# Designing a minibinder for a Bernardetia sorting domain protein

The surface covered by the binder combines a hydrophobic helix near the target's N terminus with strands and loops bearing aromatic, polar and charged side chains. The target is a secretion system C-terminal sorting domain-containing protein from Bernardetia, and the binder is a helical miniprotein of 94 residues. All structures and binding outcomes here are computed, not measured.

Target sequence: MNISKLIFALIFTLGFTFNSFATNVNTIKDVNEFTTTFSTKINNQATANIQNNQGTVIVTLTNEQGNILQERTITSENIKYTISLESLPKGTYFLQVRGEEKSSYETYYVN

Starting binder: SSKLRVESPKAAFRLEDVGLRIDKEGNKPELLEEARVLLELLIKLYRAKIKEVQDNASQMSEEEVREKIAFYKEVIRMAQEAIRAIREEQARQQ

This is the structural model for those sequences.
């Protein structure tokens, strides 16, 4: 079984039990069409530039073991959110910006 | 454009997005690693859900406890199977 099919089977299991009933049927909202631009790693810092945010987004920094190292809720329409990668162990890190409708992320490698 | 949107769980939403990209773009190394990290996170979250059910078992029926834990364990098992497939593919790409 290929990797995408395994992921879709898992999503079906999760999504069917959560998505179908509780919150979706009573809410209609405009799509929050924010944009996110990520910096390259400069001076051991990573930046998410969030623009045109009309709602709530969540910024997370996650290591390769799945631990959330930082998390912040952002309601500002425009913000440059900077996270220090200084003193982190060598490895792979993910900086993600998540909204209700979409997410984007950038991968950072600490050597 | 406006849509109806399910508010939870956000981890499942992000994992679905990565899965769609793998399906469309193939087994790119960066996509595999992102999927693996999300799946590891999902396992940790569902292990915490099991612990919460166990810690609050006195406030629930035995049947409710058994059913929740069985479901959470199945989620973990499916995530572990996907991670194994990812790690095998990562090894082949090296």
């Amino acid at each position: 079984m290929n990797i995408s099919k395994l992921i879709f089977a898992l999503i079906f299991t999760l999504g069917f039990t959560f998505n179908s009933f509780a919150t979706n049927v009573n809410t209609i909202k405009d799509v929050n069409e924010f944009t996110t631009t990520f910096s390259t790693k400069i001076n051991n810092q990573a930046t998410a530039n969030i623009q045109n945010n009309q709602g709530t987004v969540i910024v997370t920094l996650t290591n390769e073991q799945g631990n959330i190292l930082q998390e912040r809720t952002i309601t500002s329409e425009n913000i440059k959110y900077t996270i220090s990668l200084e003193s982190l162990p060598k490895g792979t890190y993910f900086l993600q910006v998540r909204g209700e409708e979409k997410s984007s992320y950038e991968t950072y490698y600490v050597n | 454009s406006s849509k109806l949107r399910v508010e939870s769980p956000k981890a499942a939403f992000r994992l679905e997005d990565v899965g769609l990209r793998i399906d469309k773009e193939g087994n790119k190394p960066e996509l595999l690693e992102e999927a693996r990290v999300l799946l590891e996170l999902l396992i940790k979250l569902y292990r915490a859900k099991i612990k919460e059910v166990q810690d609050n078992a006195s406030q629930m029926s035995e049947e409710e406890v058994r059913e929740k834990i069985a479901f959470y364990k199945e989620v973990i098992r499916m995530a572990q199977e996907a991670i194994r497939a990812i790690r095998e593919e990562q090894a082949r790409q090296q």

Each round mutates the best design so far and is compared with it. The starting binder has no reliable placement on the target.

## Around the target's helix

Round 1 puts isoleucine in place of Ala35, in binder helix 2, and predicted affinity declines. Neither version docks convincingly, so contacts cannot explain why. The mutation is dropped.

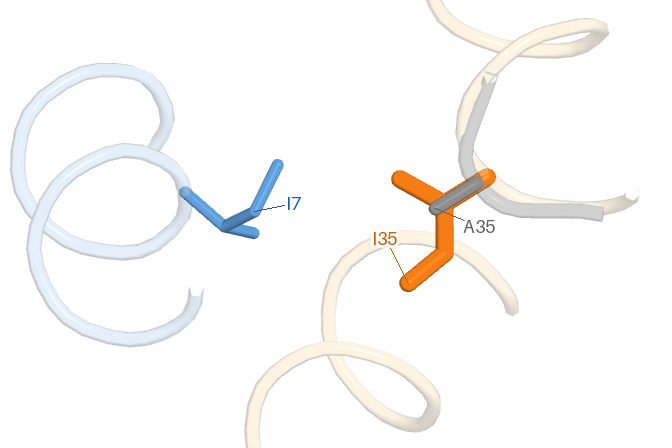
Isoleucine (orange) in place of Ala35 (gray), with target Ile7 (blue) and the old binder overlaid on the new pose. In every panel, a dashed line is a polar contact in that particular model; the text follows the consensus of the predictions, so the two can differ.

In round 2, glutamine in place of Arg5, in helix 1, renders the binder neither more nor less potent in the prediction. The glutamine finds no consistent partner on the target, and the starting design stays.

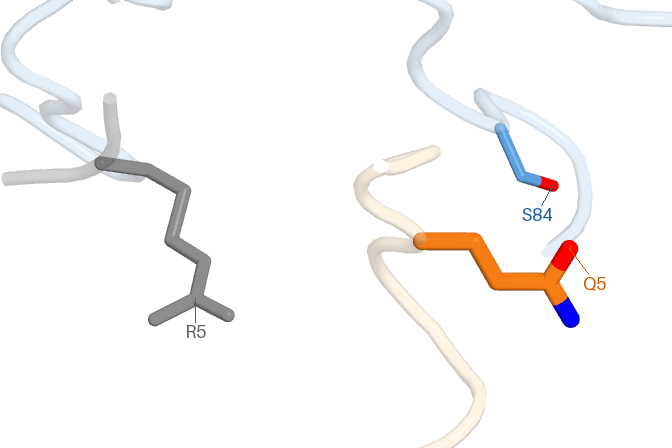
Glutamine in place of Arg5, with target Ser84.

With lysine in place of Asp23 in round 3, predicted affinity increases. The binder now has a defined pose, with this helix 1 lysine against target Phe8. Its longer hydrocarbon stem probably suits the ring better than a short carboxylate does. This becomes the best design so far.

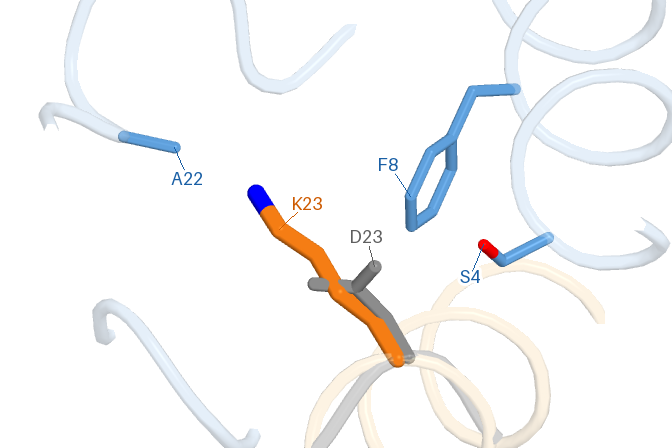
Lysine in place of Asp23, with target Ser4, Phe8 and Ala22.

For round 4, with arginine in place of Glu74 in helix 3, computed affinity holds steady. The glutamate has no regular partner, and arginine only grazes target Thr13. Contact changes elsewhere bring no net gain, so glutamate stays.

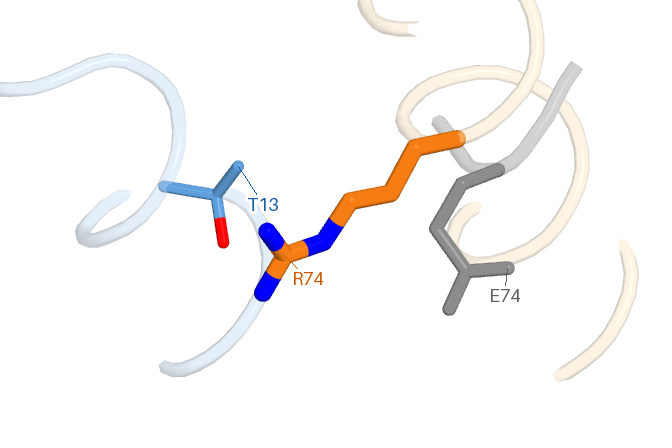
Arginine in place of Glu74, with target Thr13.

In round 5, arginine in place of Leu32 makes the binder less potent in the model. The helix 2 leucine rests on target Ile3, whereas the variant cannot be placed reliably. A charge probably fits poorly against that hydrophobic side chain, and leucine is retained.

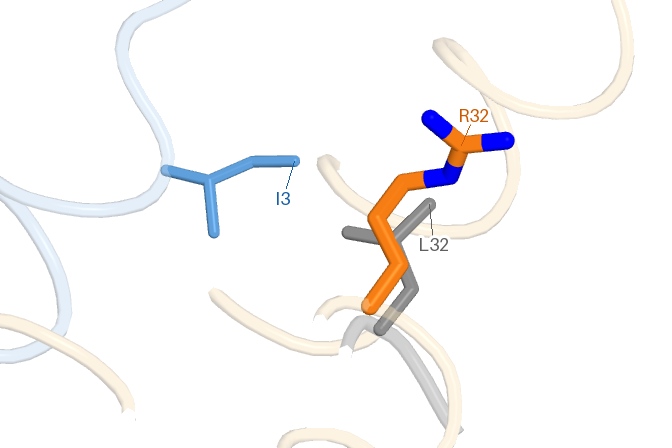
Arginine in place of Leu32, with target Ile3.

## Between the target's helix and strands

Round 6 combines phenylalanine in place of Lys10, alanine in place of Asp17 and leucine in place of Ile86. Predicted affinity decreases. In helix 1, position 10 trades target Phe94 for Gln96, and alanine loses the aspartate's hydrogen bond to the backbone of target Ser103. Position 86, in helix 3, still meets target Ile3. Binder Glu16 also loses its hydrogen bond to target Gln96. The missing bonds may matter, but no single mutation can be blamed, and none is kept.

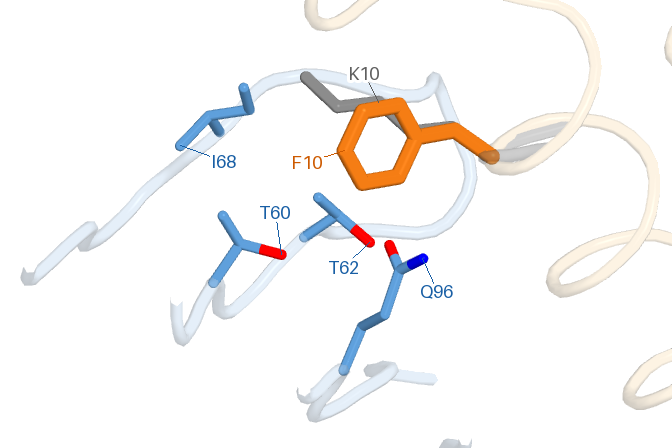
Phenylalanine in place of Lys10, with target Thr60, Thr62, Ile68 and Gln96.

For round 7, with arginine in place of Leu15 in helix 1, predicted affinity declines sharply. Leucine nestles against target Ile7 and Ile11, while the variant has no dependable pose. The likely cause is a charge forced into a hydrophobic contact. Leucine stays.

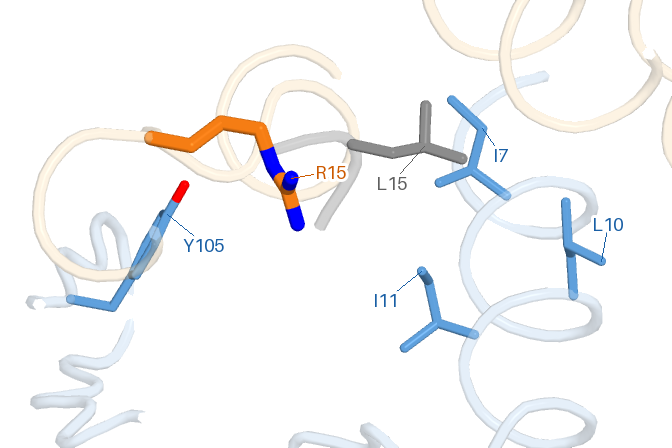
Arginine in place of Leu15, overlaid on the earlier pose, with target Ile7, Leu10, Ile11 and Tyr105.

In round 8, arginine in place of Lys10, valine in place of Ala12 and isoleucine in place of Leu15 render the binder less potent in the prediction. The original helix 1 residues meet target Phe94, Phe16 and the Ile7/Ile11 pair, respectively, but the variant no longer docks with confidence. Beta-branched valine and isoleucine may fit this helix poorly, although no mutation is isolated. All are discarded.

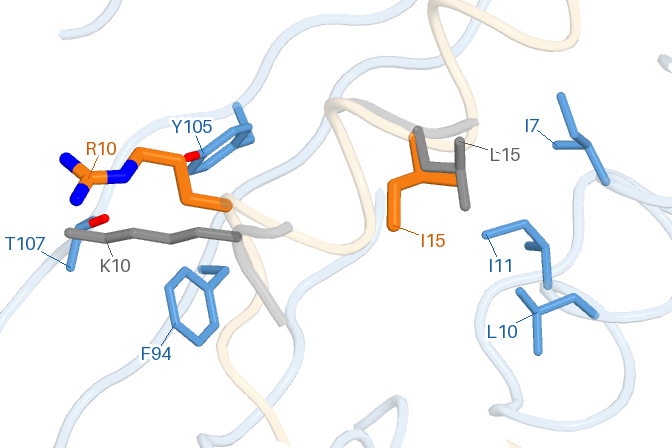
Arginine in place of Lys10 and isoleucine in place of Leu15, overlaid on the earlier pose, with target Ile7, Ile11, Phe94 and Tyr105.

With valine in place of Leu42 in round 9, computed affinity is maintained. The helix 2 leucine only brushes target Leu10 and Leu14, and the shorter valine makes no lasting contact, so there is probably little to lose. Leucine is retained.

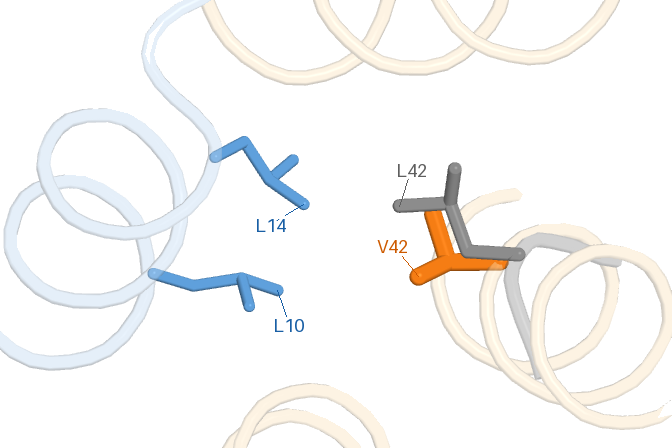
Valine in place of Leu42, with target Leu10 and Leu14.

## The start of binder helix 1

For round 10, with leucine in place of Val6, predicted affinity holds steady. Both side chains lie against target Glu64. Leucine also reaches target Thr92 without evident benefit, and valine stays.

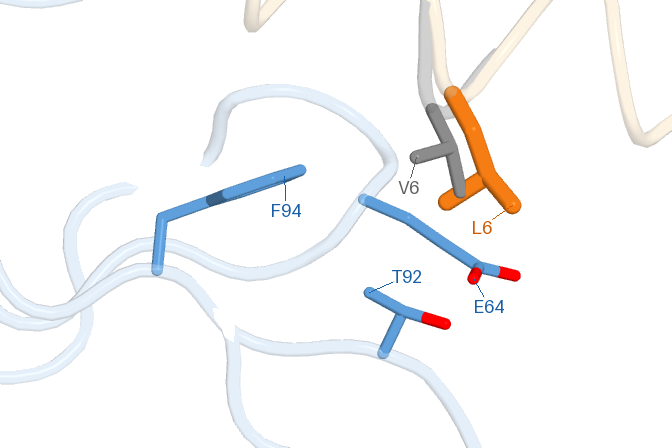
Leucine in place of Val6, with target Glu64, Thr92 and Phe94.

In round 11, methionine in place of Pro9 makes the binder far more potent in the model. Proline contacts target Phe16 and Phe94; methionine keeps both and extends to Thr62, Glu64 and Gly66. Target Glu64 also gains a hydrogen bond from binder Ser2 and a salt bridge with binder Arg5, while binder Lys10 leaves target Phe94. Removing proline restores a backbone hydrogen bond donor, which may steady the helix and let it settle against this loop. The variant becomes the best design so far.

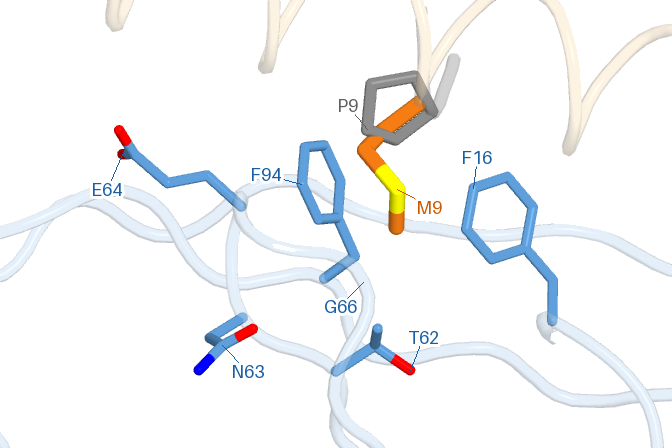
Methionine in place of Pro9, with target Phe16, Thr62, Glu64, Gly66 and Phe94.

## Along binder helix 1 and its flanks

Round 12 brings lysine in place of Arg14, methionine in place of Ile22 and histidine in place of Lys24, all in helix 1. Predicted affinity increases. Position 14 still only skims target Tyr105. Methionine sits against target Ile3, where isoleucine merely grazes Ile3, Ser4 and Ile7. Histidine stays against target Glu101 but gives up the lysine's salt bridges to Glu33 and Glu101. Binder Leu20 and Leu42 also gain packing with target Arg98 and Leu10, respectively. Better packing may outweigh the lost charge pairs, but the credit belongs to the set, which is carried forward.

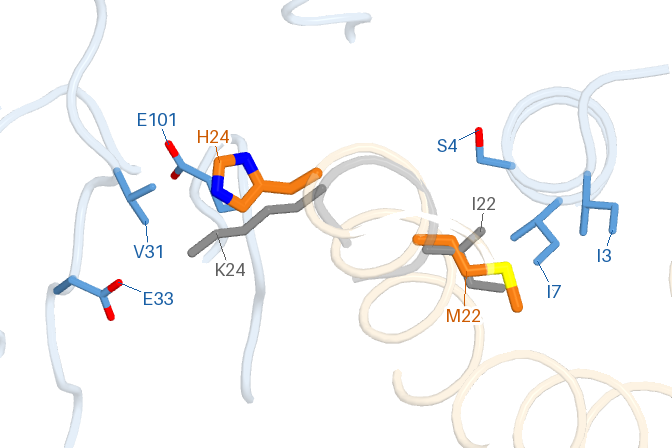
Histidine in place of Lys24 and methionine in place of Ile22, with target Ile3, Ile7, Glu33 and Glu101.

For round 13, with threonine in place of Met9, aspartate in place of Glu16 and phenylalanine in place of Leu39, computed affinity holds steady. Threonine keeps target Phe16 and Phe94 and exchanges methionine's wider reach for a hydrogen bond to the backbone of target Glu64. Aspartate preserves the hydrogen bond to target Gln96 and the salt bridge with Arg98, losing Ile11 but adding Phe18 and Ser103. In helix 2, phenylalanine leans on target Ile7 and Leu10, where leucine hardly reaches Leu10. Gains and losses may cancel, and the set is not adopted.

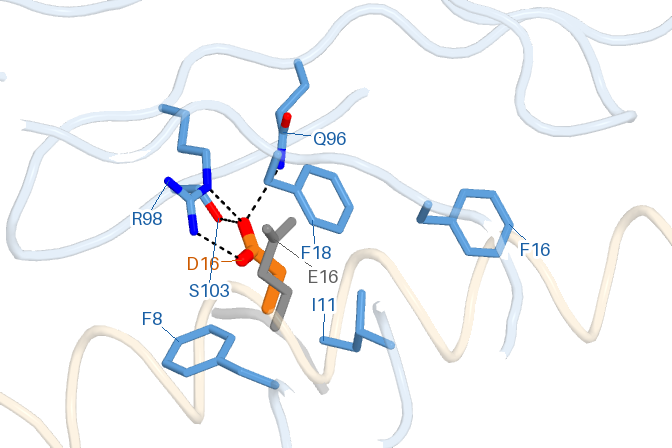
Aspartate in place of Glu16, with target Ile11, Phe18, Gln96, Arg98 and Ser103.

In round 14, glutamine in place of Phe13 renders the binder far less potent in the prediction. The helix 1 ring lies among target Phe16, Phe94, Gln96 and Tyr105, and glutamine holds none of them. The pose shifts, and binder Ser2 and Arg5 lose target Glu64. The ring, which stays, appears to anchor the helix in this largely aromatic patch.

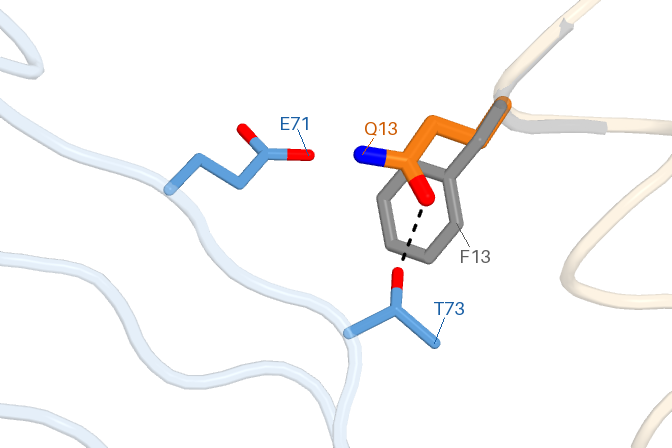
Glutamine in place of Phe13, with target Glu71 and Thr73 and the old binder overlaid on the new pose.

With valine in place of Glu89 in round 15, predicted affinity is maintained. Either helix 3 side chain rests on target Ile3, suggesting a tolerant position. Binder Leu32 regains contact with that same residue, but the mutation is not kept.

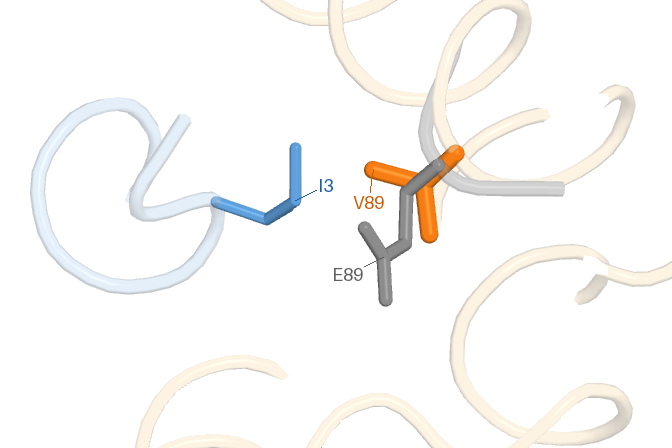
Valine in place of Glu89, with target Ile3.

For round 16, with leucine in place of Lys10 in helix 1, predicted affinity declines steeply. Leucine keeps the lysine's contact with target Tyr105 and adds Phe94. Binder Val6 also gains target Phe94, while binder Leu20 loses target Arg98. These changes do not explain so large a drop. Lysine stays.

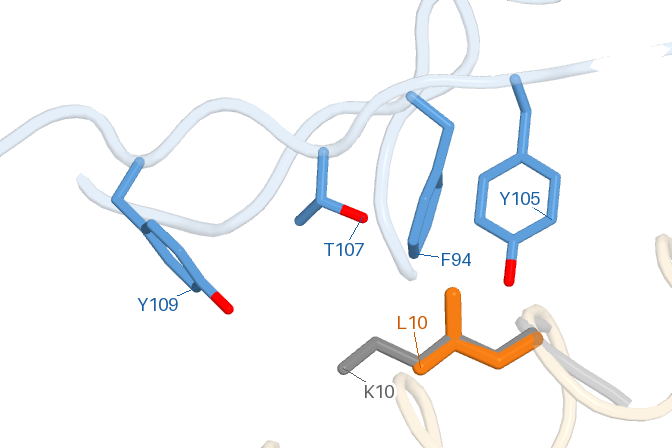
Leucine in place of Lys10, with target Phe94, Tyr105, Thr107 and Tyr109.

## The whole interface

The best design overall comes from round 12 and carries the new residues Met9, Lys14, Met22, Lys23 and His24. Its interface is confidently modelled, and it is predicted to bind far better than the starting design.

Final binder: SSKLRVESMKAAFKLEDVGLRMKHEGNKPELLEEARVLLELLIKLYRAKIKEVQDNASQMSEEEVREKIAFYKEVIRMAQEAIRAIREEQARQQ

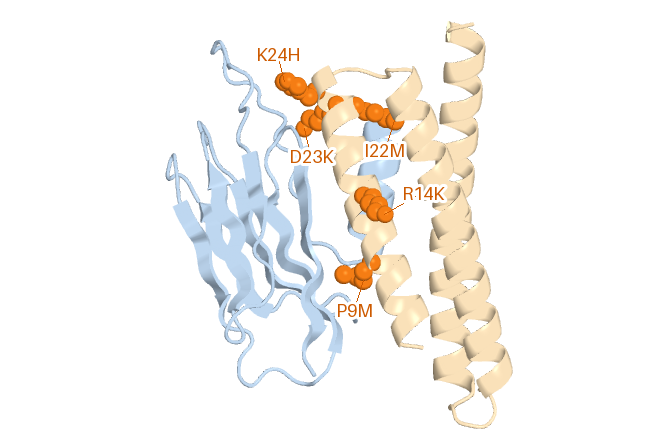
The final complex, with the target pale blue, the binder pale orange and the mutated side chains as orange spheres.

The predictions favor a binder whose helix 1 spans the target's helix and strands. It needs an aromatic ring at position 13 for target Phe16, Phe94 and Tyr105, and leucine at 15 for target Ile7 and Ile11. Methionine at 9 suits the region around target Glu64, although threonine is tolerated alongside other mutations. Lysine at 23 suits target Phe8, while binder Lys14, Met22 and His24 are favored as a group.

Polar contacts border this core in the model: binder Ser2 and Arg5 with target Glu64, binder Glu16 with target Gln96 and Arg98, and binder Asp17 with target Ser103. Binder Leu42, Tyr46, Phe71, Val75, Met78 and Ile86 cover the target's hydrophobic helix.

The predictions argue against proline at binder position 9, aspartate at 23, arginine at 15 or 32, glutamine at 13 and isoleucine at 35. They also favor keeping lysine at 10, where leucine fares much worse despite its added hydrophobic contact.